# Editing a minibinder for a bacterial dehydratase

The target is a 3-hydroxyacyl-ACP dehydratase, an enzyme of fatty acid synthesis, from an unclassified Bacteroidota bacterium. The site combines an exposed strand edge, a helix bearing acidic and hydrophobic side chains, and neighboring loops.

Target sequence: MKDLAKIFELIPQRLPMVMVDEHIYTNENKTQTKFKIDNDSFFCEDGYLSEAGILENMAQSAATRLGYSYIAKAKGNPPIGIIATMQDIQILEFPKAGNDIFTEITFVDEIMGITLVDCKTFCNNKEIAFCKMKILLRE

Starting minibinder, 80 residues: MERRDFFRPTPKRIDKAIELAEYLAENAKDEEDREALEEAIEELREVRRTGDQERFSKVYIKVLAFSLGNGGKLEVDFKN

At the start, the binder's helix 1 lies against target M17, F42 and F43, and helix 3 meets target A52, L55 and E56. A short binder strand pairs with the target backbone between A84 and I89.

All structures and binding effects here are computed, not measured. Each design is made from the running best and compared with it, and edits always refer to the binder.

## 1. R13K + L68M

What's the binding verdict on R13K + L68M?

Prediction: Favorable, with stronger binding.

On helix 3, L68 touches only target E56, whereas M68 also reaches L55, A59 and M86. Flexible methionine plausibly fits this hydrophobic patch better. On helix 1, K13 keeps arginine's salt bridge to target E51 and adds one to E45. Either edit could be responsible, and both carry forward.

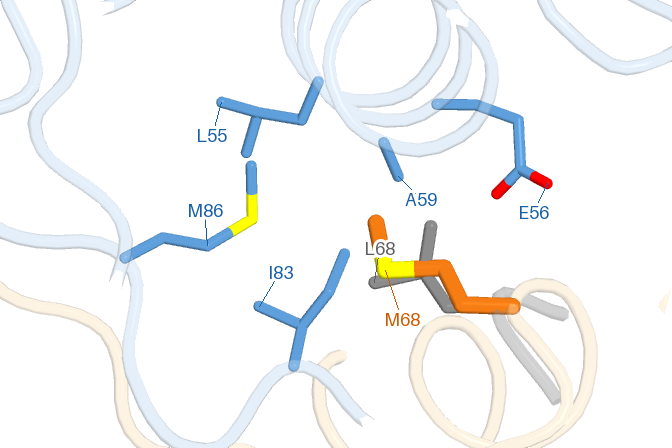
L68M near target L55, E56, A59 and M86, with the old side chain gray, the new one orange and target residues blue. In every panel, a dashed line is a polar contact in that particular model; the discussion ignores those that don't recur across predictions.

## 2. K13F + L64V + S67F + D77E

How does K13F + L64V + S67F + D77E alter the interaction?

Prediction: It is greatly diminished.

F13 cannot form lysine's salt bridges. On helix 3, F67 loses serine's hydrogen bond to target E56, and V64 touches target F43 instead of A52. E77 keeps the strand pairing, but the binder shifts. Depriving acidic residues of polar partners is a likely cost. The running best stands.

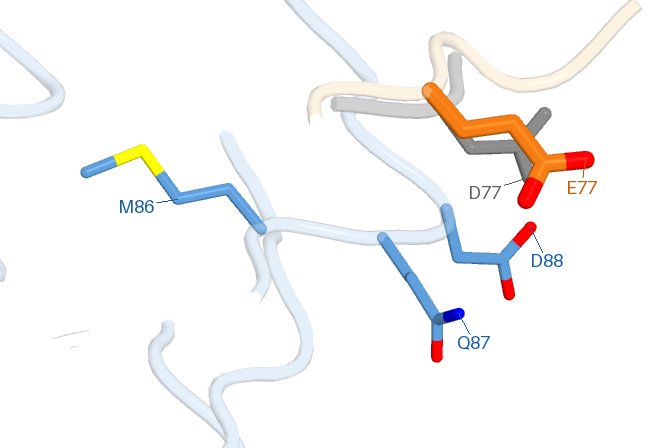
D77E beside target M86, Q87 and D88.

## 3. E19L + L20E

Could E19L + L20E cost the binder some of its grip?

Prediction: Yes, the grip loosens.

Both helix 1 positions lose packing against target F42, which L19 only grazes. E20 still meets target M17 and F43, but a carboxylate probably suits those greasy neighbors less than leucine does. Neither edit is kept.

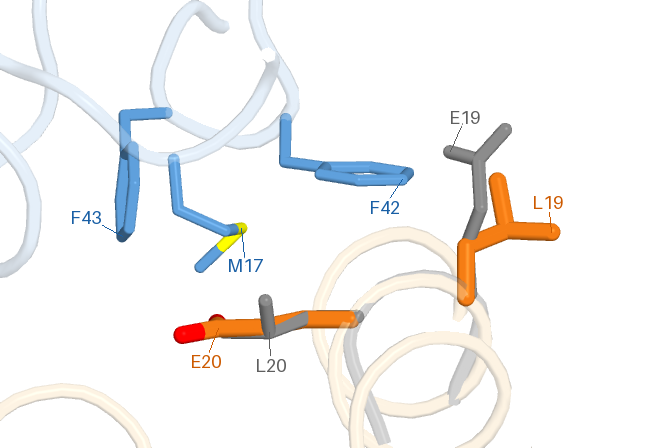
E19L + L20E with target M17, F42 and F43.

## 4. K13F + L74N + E75D + F78Y

What's the verdict on K13F + L74N + E75D + F78Y?

Prediction: Unfavorable, with much weaker binding.

In and around the binder strand, L74 rests on target I83 and M86, E75 pairs with the target backbone, and F78 covers target I89. None of their replacements holds a steady contact. F13 trades salt bridges for contact with target A52, and the binder repositions. No single edit can be blamed, and all are dropped.

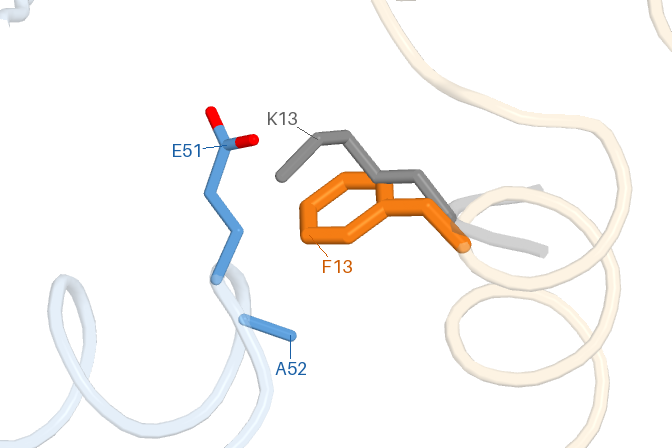
K13F near target E51 and A52, with the old binder overlaid on the new pose.

## 5. R4N + K12Q + D77S + K79A

What does R4N + K12Q + D77S + K79A do to the interaction?

Prediction: It leaves it essentially unaltered.

S77 and A79 preserve the backbone hydrogen bonds along the target strand, which may explain the tolerance. On helix 1, Q12 replaces a salt bridge to target D46 with a hydrogen bond, while loop position 4 has little contact to lose. The running best stays.

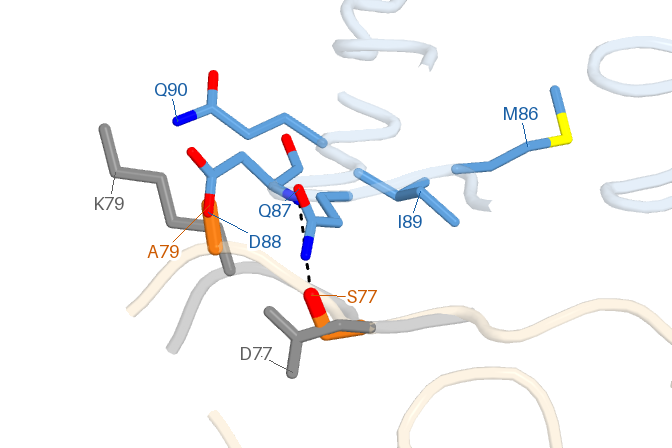
D77S + K79A along target M86 to Q90.

## 6. K13F + M68N

Could K13F + M68N loosen the binder's hold?

Prediction: Yes, severely.

The edits remove the charge that pairs with target E45 and E51 and put a short polar side chain where methionine covers target L55, A59 and M86. This design cannot be placed reliably on the target, so its new contacts are unknown. It is set aside.

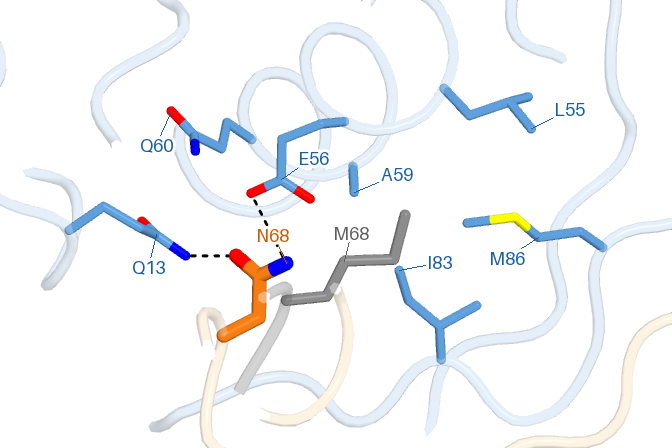
M68N with target L55, E56, A59 and M86.

## 7. F6N + Y23L + L74F + D77M

What's the binding verdict on F6N + Y23L + L74F + D77M?

Prediction: Unfavorable, with far weaker binding.

Loop residue N6 loses phenylalanine's packing against target E51 and L55. On helix 1, L23 keeps target P16 but gives up M17 and F42. F74 retains target M86 but loses I83, while M77 preserves the strand pairing. Thinner packing in several places probably adds up, and nothing carries forward.

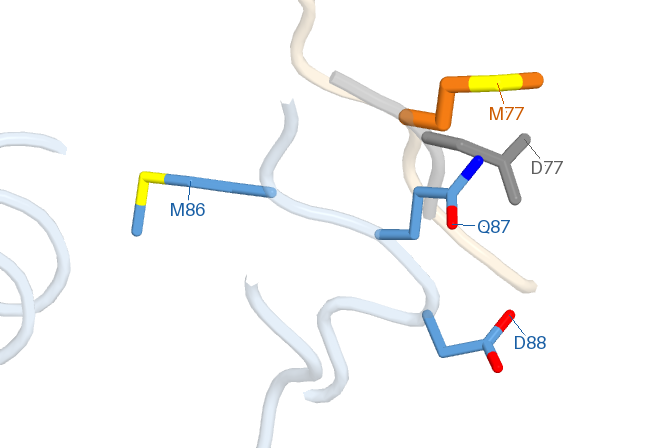
D77M beside target M86, Q87 and D88.

## 8. V76I

How does V76I change the interaction?

Prediction: It stays about the same.

Valine and isoleucine both touch target I89 from the binder strand. Both are branched, hydrophobic and comfortable in strands, and the extra carbon appears to add little. V76 remains.

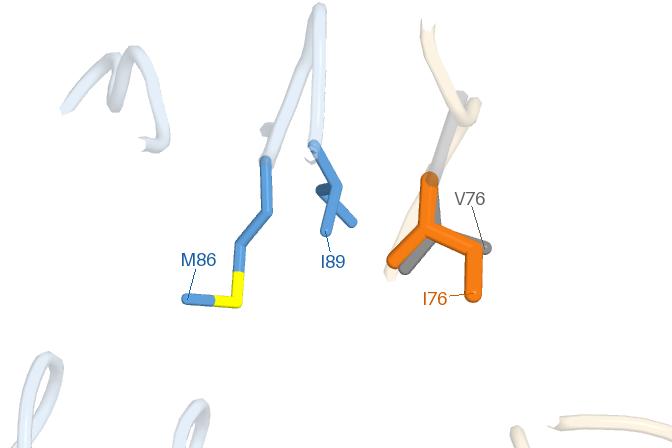
V76I near target M86 and I89.

## 9. D5A + D77E

Could D5A + D77E cost the binder some grip?

Prediction: No, the grip tightens.

Loop residue D5 brushes target E51, while A5 makes no lasting contact. E77 keeps the strand pairing and, in this model, avoids aspartate's close approach to target D88. Less repulsion between negative charges is a plausible reason, though neither edit is tested alone. Both join the running best.

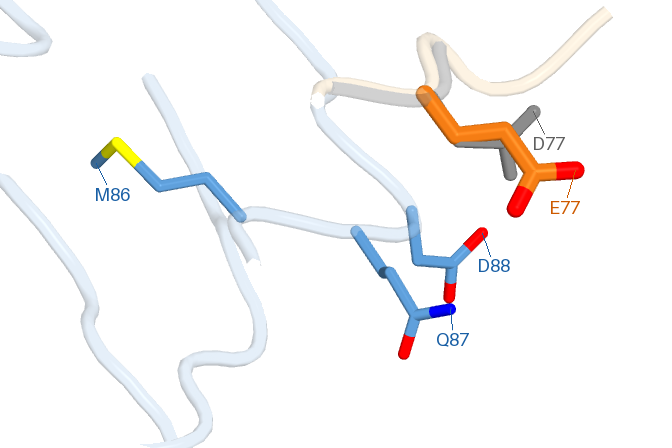
D77E alongside target M86, Q87 and D88.

## 10. E19F + L74H

What's the verdict on E19F + L74H?

Prediction: Unfavorable, with much weaker binding.

L74 nestles against target I83, T85 and M86, but the more polar histidine finds no stable partner. F19 still touches target F42, yet the binder shifts and its Y23 loses target P16 and F42. Either disturbance could matter, and both edits are discarded.

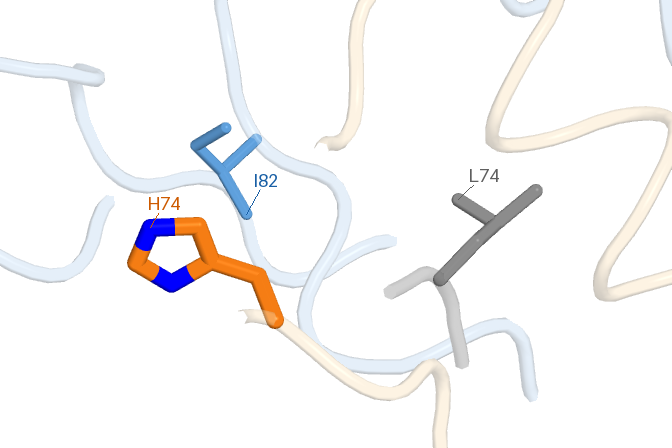
L74H near target I82, with the old binder overlaid on the new pose.

## 11. K12N + E19W + L20F + M68W

How does K12N + E19W + L20F + M68W alter the interaction?

Prediction: It is diminished.

W68 adds hydrogen bonds to target E56 and I83, and F20 keeps leucine's partners. W19 spreads over target P16, M17 and F42, but binder Y23 loses P16 and F42. N12 also gives up the salt bridge to target D46. The larger rings may displace useful contacts as they make new ones. The running best is unchanged.

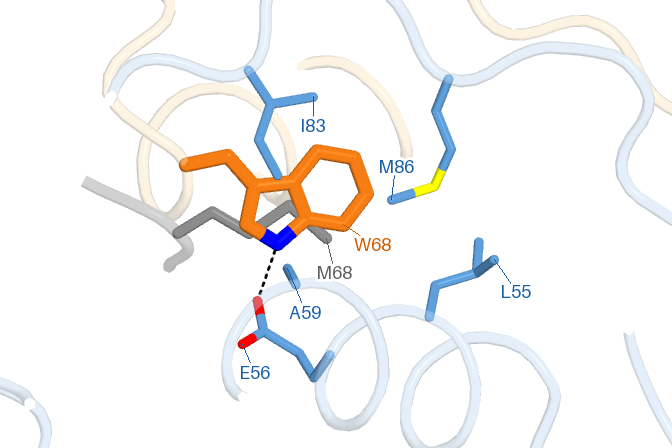
M68W among target L55, E56, A59, I83 and M86.

## 12. L64W

Could L64W weaken the binder's grip?

Prediction: Yes, the grip loosens sharply.

L64 sits against target F43 and A52. Tryptophan leaves F43, reaches target L55 and M86, and hydrogen bonds to E56. Meanwhile, binder S67 loses its bond to E56, and binder M68 loses L55 and E56 while picking up target I83. The bulky ring seems to crowd out its helix 3 neighbors, so L64 stays.

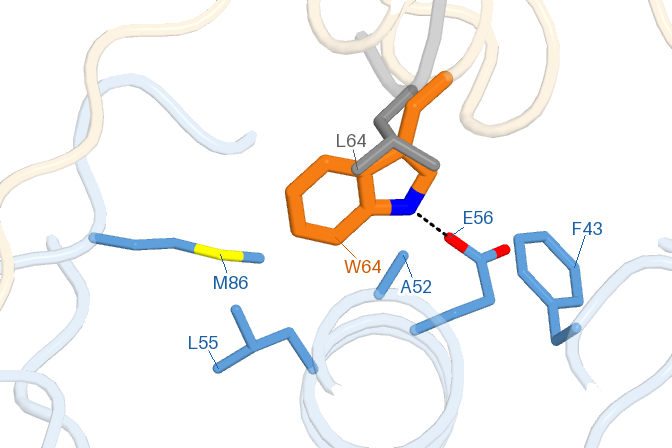
L64W among target F43, A52, L55, E56 and M86.

## 13. E19A

What's the binding verdict on E19A?

Prediction: Favorable, with stronger binding.

Alanine keeps glutamate's contact with target F42. Nearby, binder K16 gains a hydrogen bond to the backbone of target C44, and binder F7 gains a backbone hydrogen bond to target E51. A small, uncharged side chain may let helix 1 settle more comfortably against the aromatic ring. A19 carries forward.

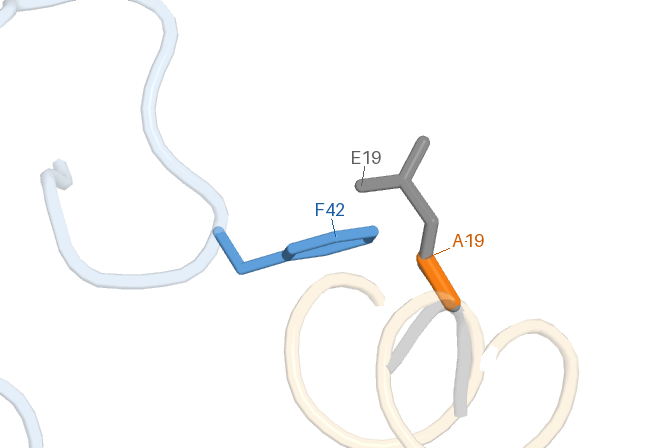
E19A next to target F42.

## 14. F6M + A19F + E75R + E77D

What does F6M + A19F + E75R + E77D do to the interaction?

Prediction: It weakens it.

M6, F19 and R75 keep their predecessors' partners. However, D77 brings negative charge close to target D88, and binder Y23 loses target P16, as in the other designs with a large ring at position 19. Both changes are reasonable suspects. None of these edits is retained.

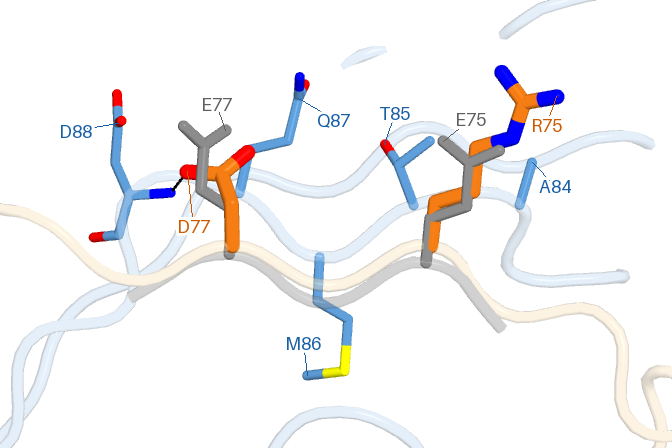
E75R + E77D along target A84 to D88.

## 15. F6Y + R8P + K12I + E39K

Could F6Y + R8P + K12I + E39K cost the binder some of its hold?

Prediction: No, the hold tightens.

Y6 keeps the ring packing against target E51 and I91 and adds a hydrogen bond to the I91 backbone. P8, like arginine, only skims target E51, though it may stiffen the loop. I12 loses the salt bridge to target D46, and position 39 on helix 2 has no steady contact either way. The tyrosine bond is an attractive but unproven explanation. All four edits carry forward.

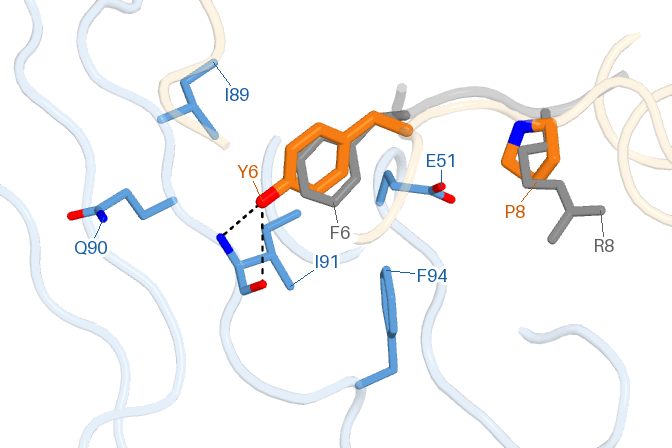
F6Y + R8P with target E51, I91 and F94.

## 16. V76P

What's the verdict on V76P?

Prediction: Unfavorable, with far weaker binding.

Both side chains make only glancing contact with target M86 and I89. The loss appears next door, where binder E75 gives up its backbone hydrogen bonds to target A84 and M86 and its contact with T85. Proline restricts the backbone and lacks an amide hydrogen, so it probably distorts the strand. V76 stays.

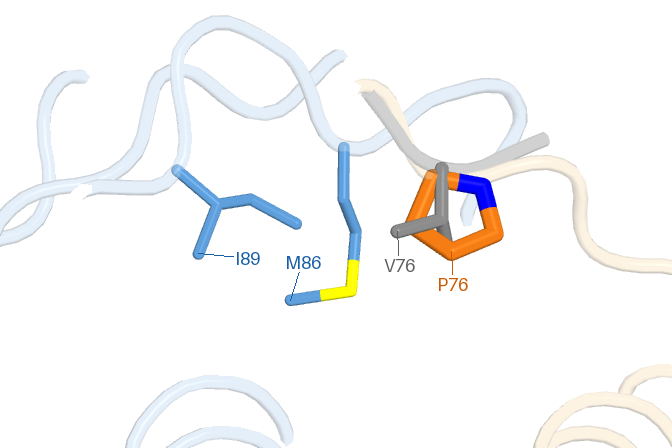
V76P near target M86 and I89.

## 17. N70V + N80L

How does N70V + N80L affect the interaction?

Prediction: It is diminished.

In the loop after helix 3, N70 hydrogen bonds to the backbone of target I83. Valine's side chain cannot do that and leans on target I82 instead. Position 80 has no steady contact before or after, making the lost bond the likelier cause. Neither edit is kept.

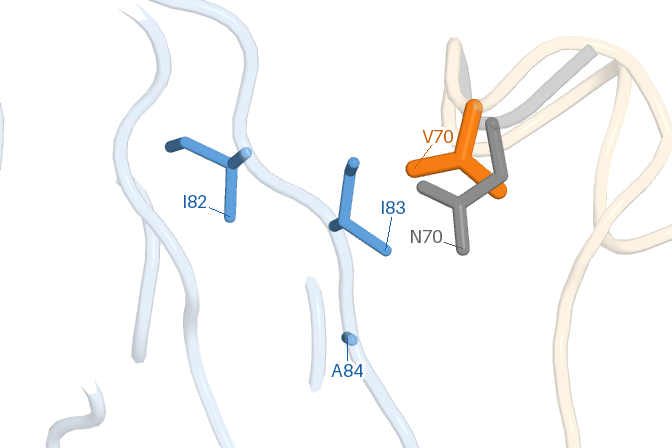
N70V beside target I82, I83 and A84.

## 18. F7I + L64F

Could F7I + L64F cost the binder some grip?

Prediction: Yes, a great deal.

Loop residue F7 lies against target E51 and A52 and makes a backbone hydrogen bond to E51, which I7 hardly reaches. Binder Y6 also loses target E51 and I91. F64 leaves target F43 for L55, E56 and M86, much as tryptophan does. A dislodged loop and crowding on helix 3 may both contribute. Both edits are dropped.

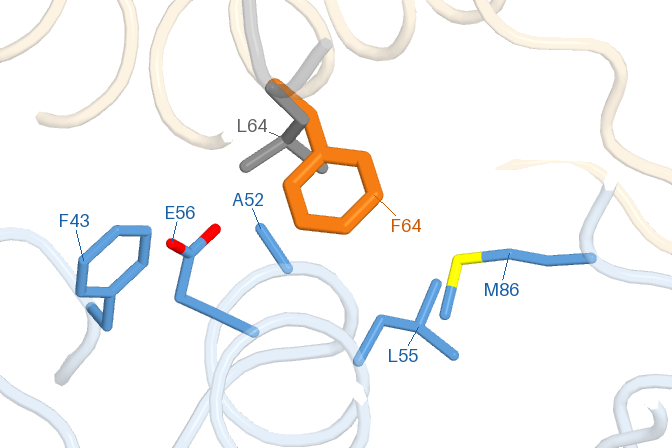
L64F among target F43, A52, L55, E56 and M86.

## The overall best

Design 15 is the overall best, with a confidently modelled interface and far better predicted binding than the start. It carries D5A + F6Y + R8P + K12I + R13K + E19A + E39K + L68M + D77E.

Final sequence: MERRAYFPPTPIKIDKAIALAEYLAENAKDEEDREALEKAIEELREVRRTGDQERFSKVYIKVLAFSMGNGGKLEVEFKN

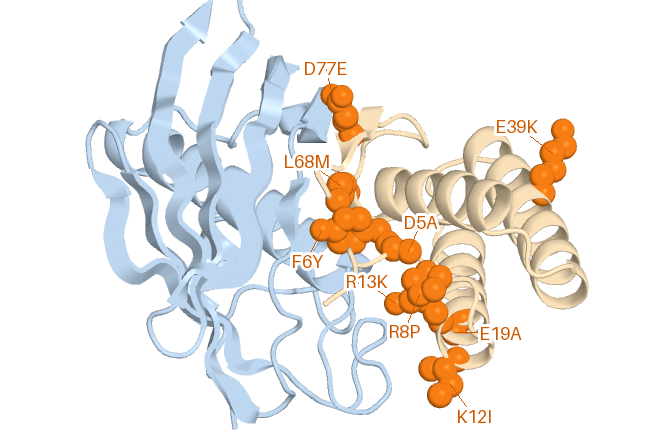
The final complex, with the target pale blue, the binder pale orange and side chains that differ from the start as orange spheres.

## What this target wants

The predictions favor an intact binder strand, with positions 75, 77 and 79 pairing with the target backbone from A84 to I89. Side chains here have some freedom: position 76 accepts valine or isoleucine, but not proline. At 77, the favored designs carry glutamate rather than aspartate, although even E77 ends up near target D88.

They also favor hydrophobic side chains of the right size. Binder L20 and Y23 cover the target patch around M17 and F42, with a small alanine at 19. Binder L64 and M68 fit against the target helix, while L74 and F78 rest on the target strand. Binder Y6 and F7 supply aromatic packing around target E51.

Polar partners complete the modelled interface: binder K13 for target E45 and E51, binder S67 for target E56, and binder Y6, K16 and N70 for the target backbone. Many of these preferences rest on grouped edits or contacts alone, so they are less certain than those at 19, 64 and 76.

The predictions argue against large rings at 19 or 64, phenylalanine at 13, and polar replacements at 20, 68 or 74. Above all, they disfavor side chains that gain contacts at their neighbors' expense.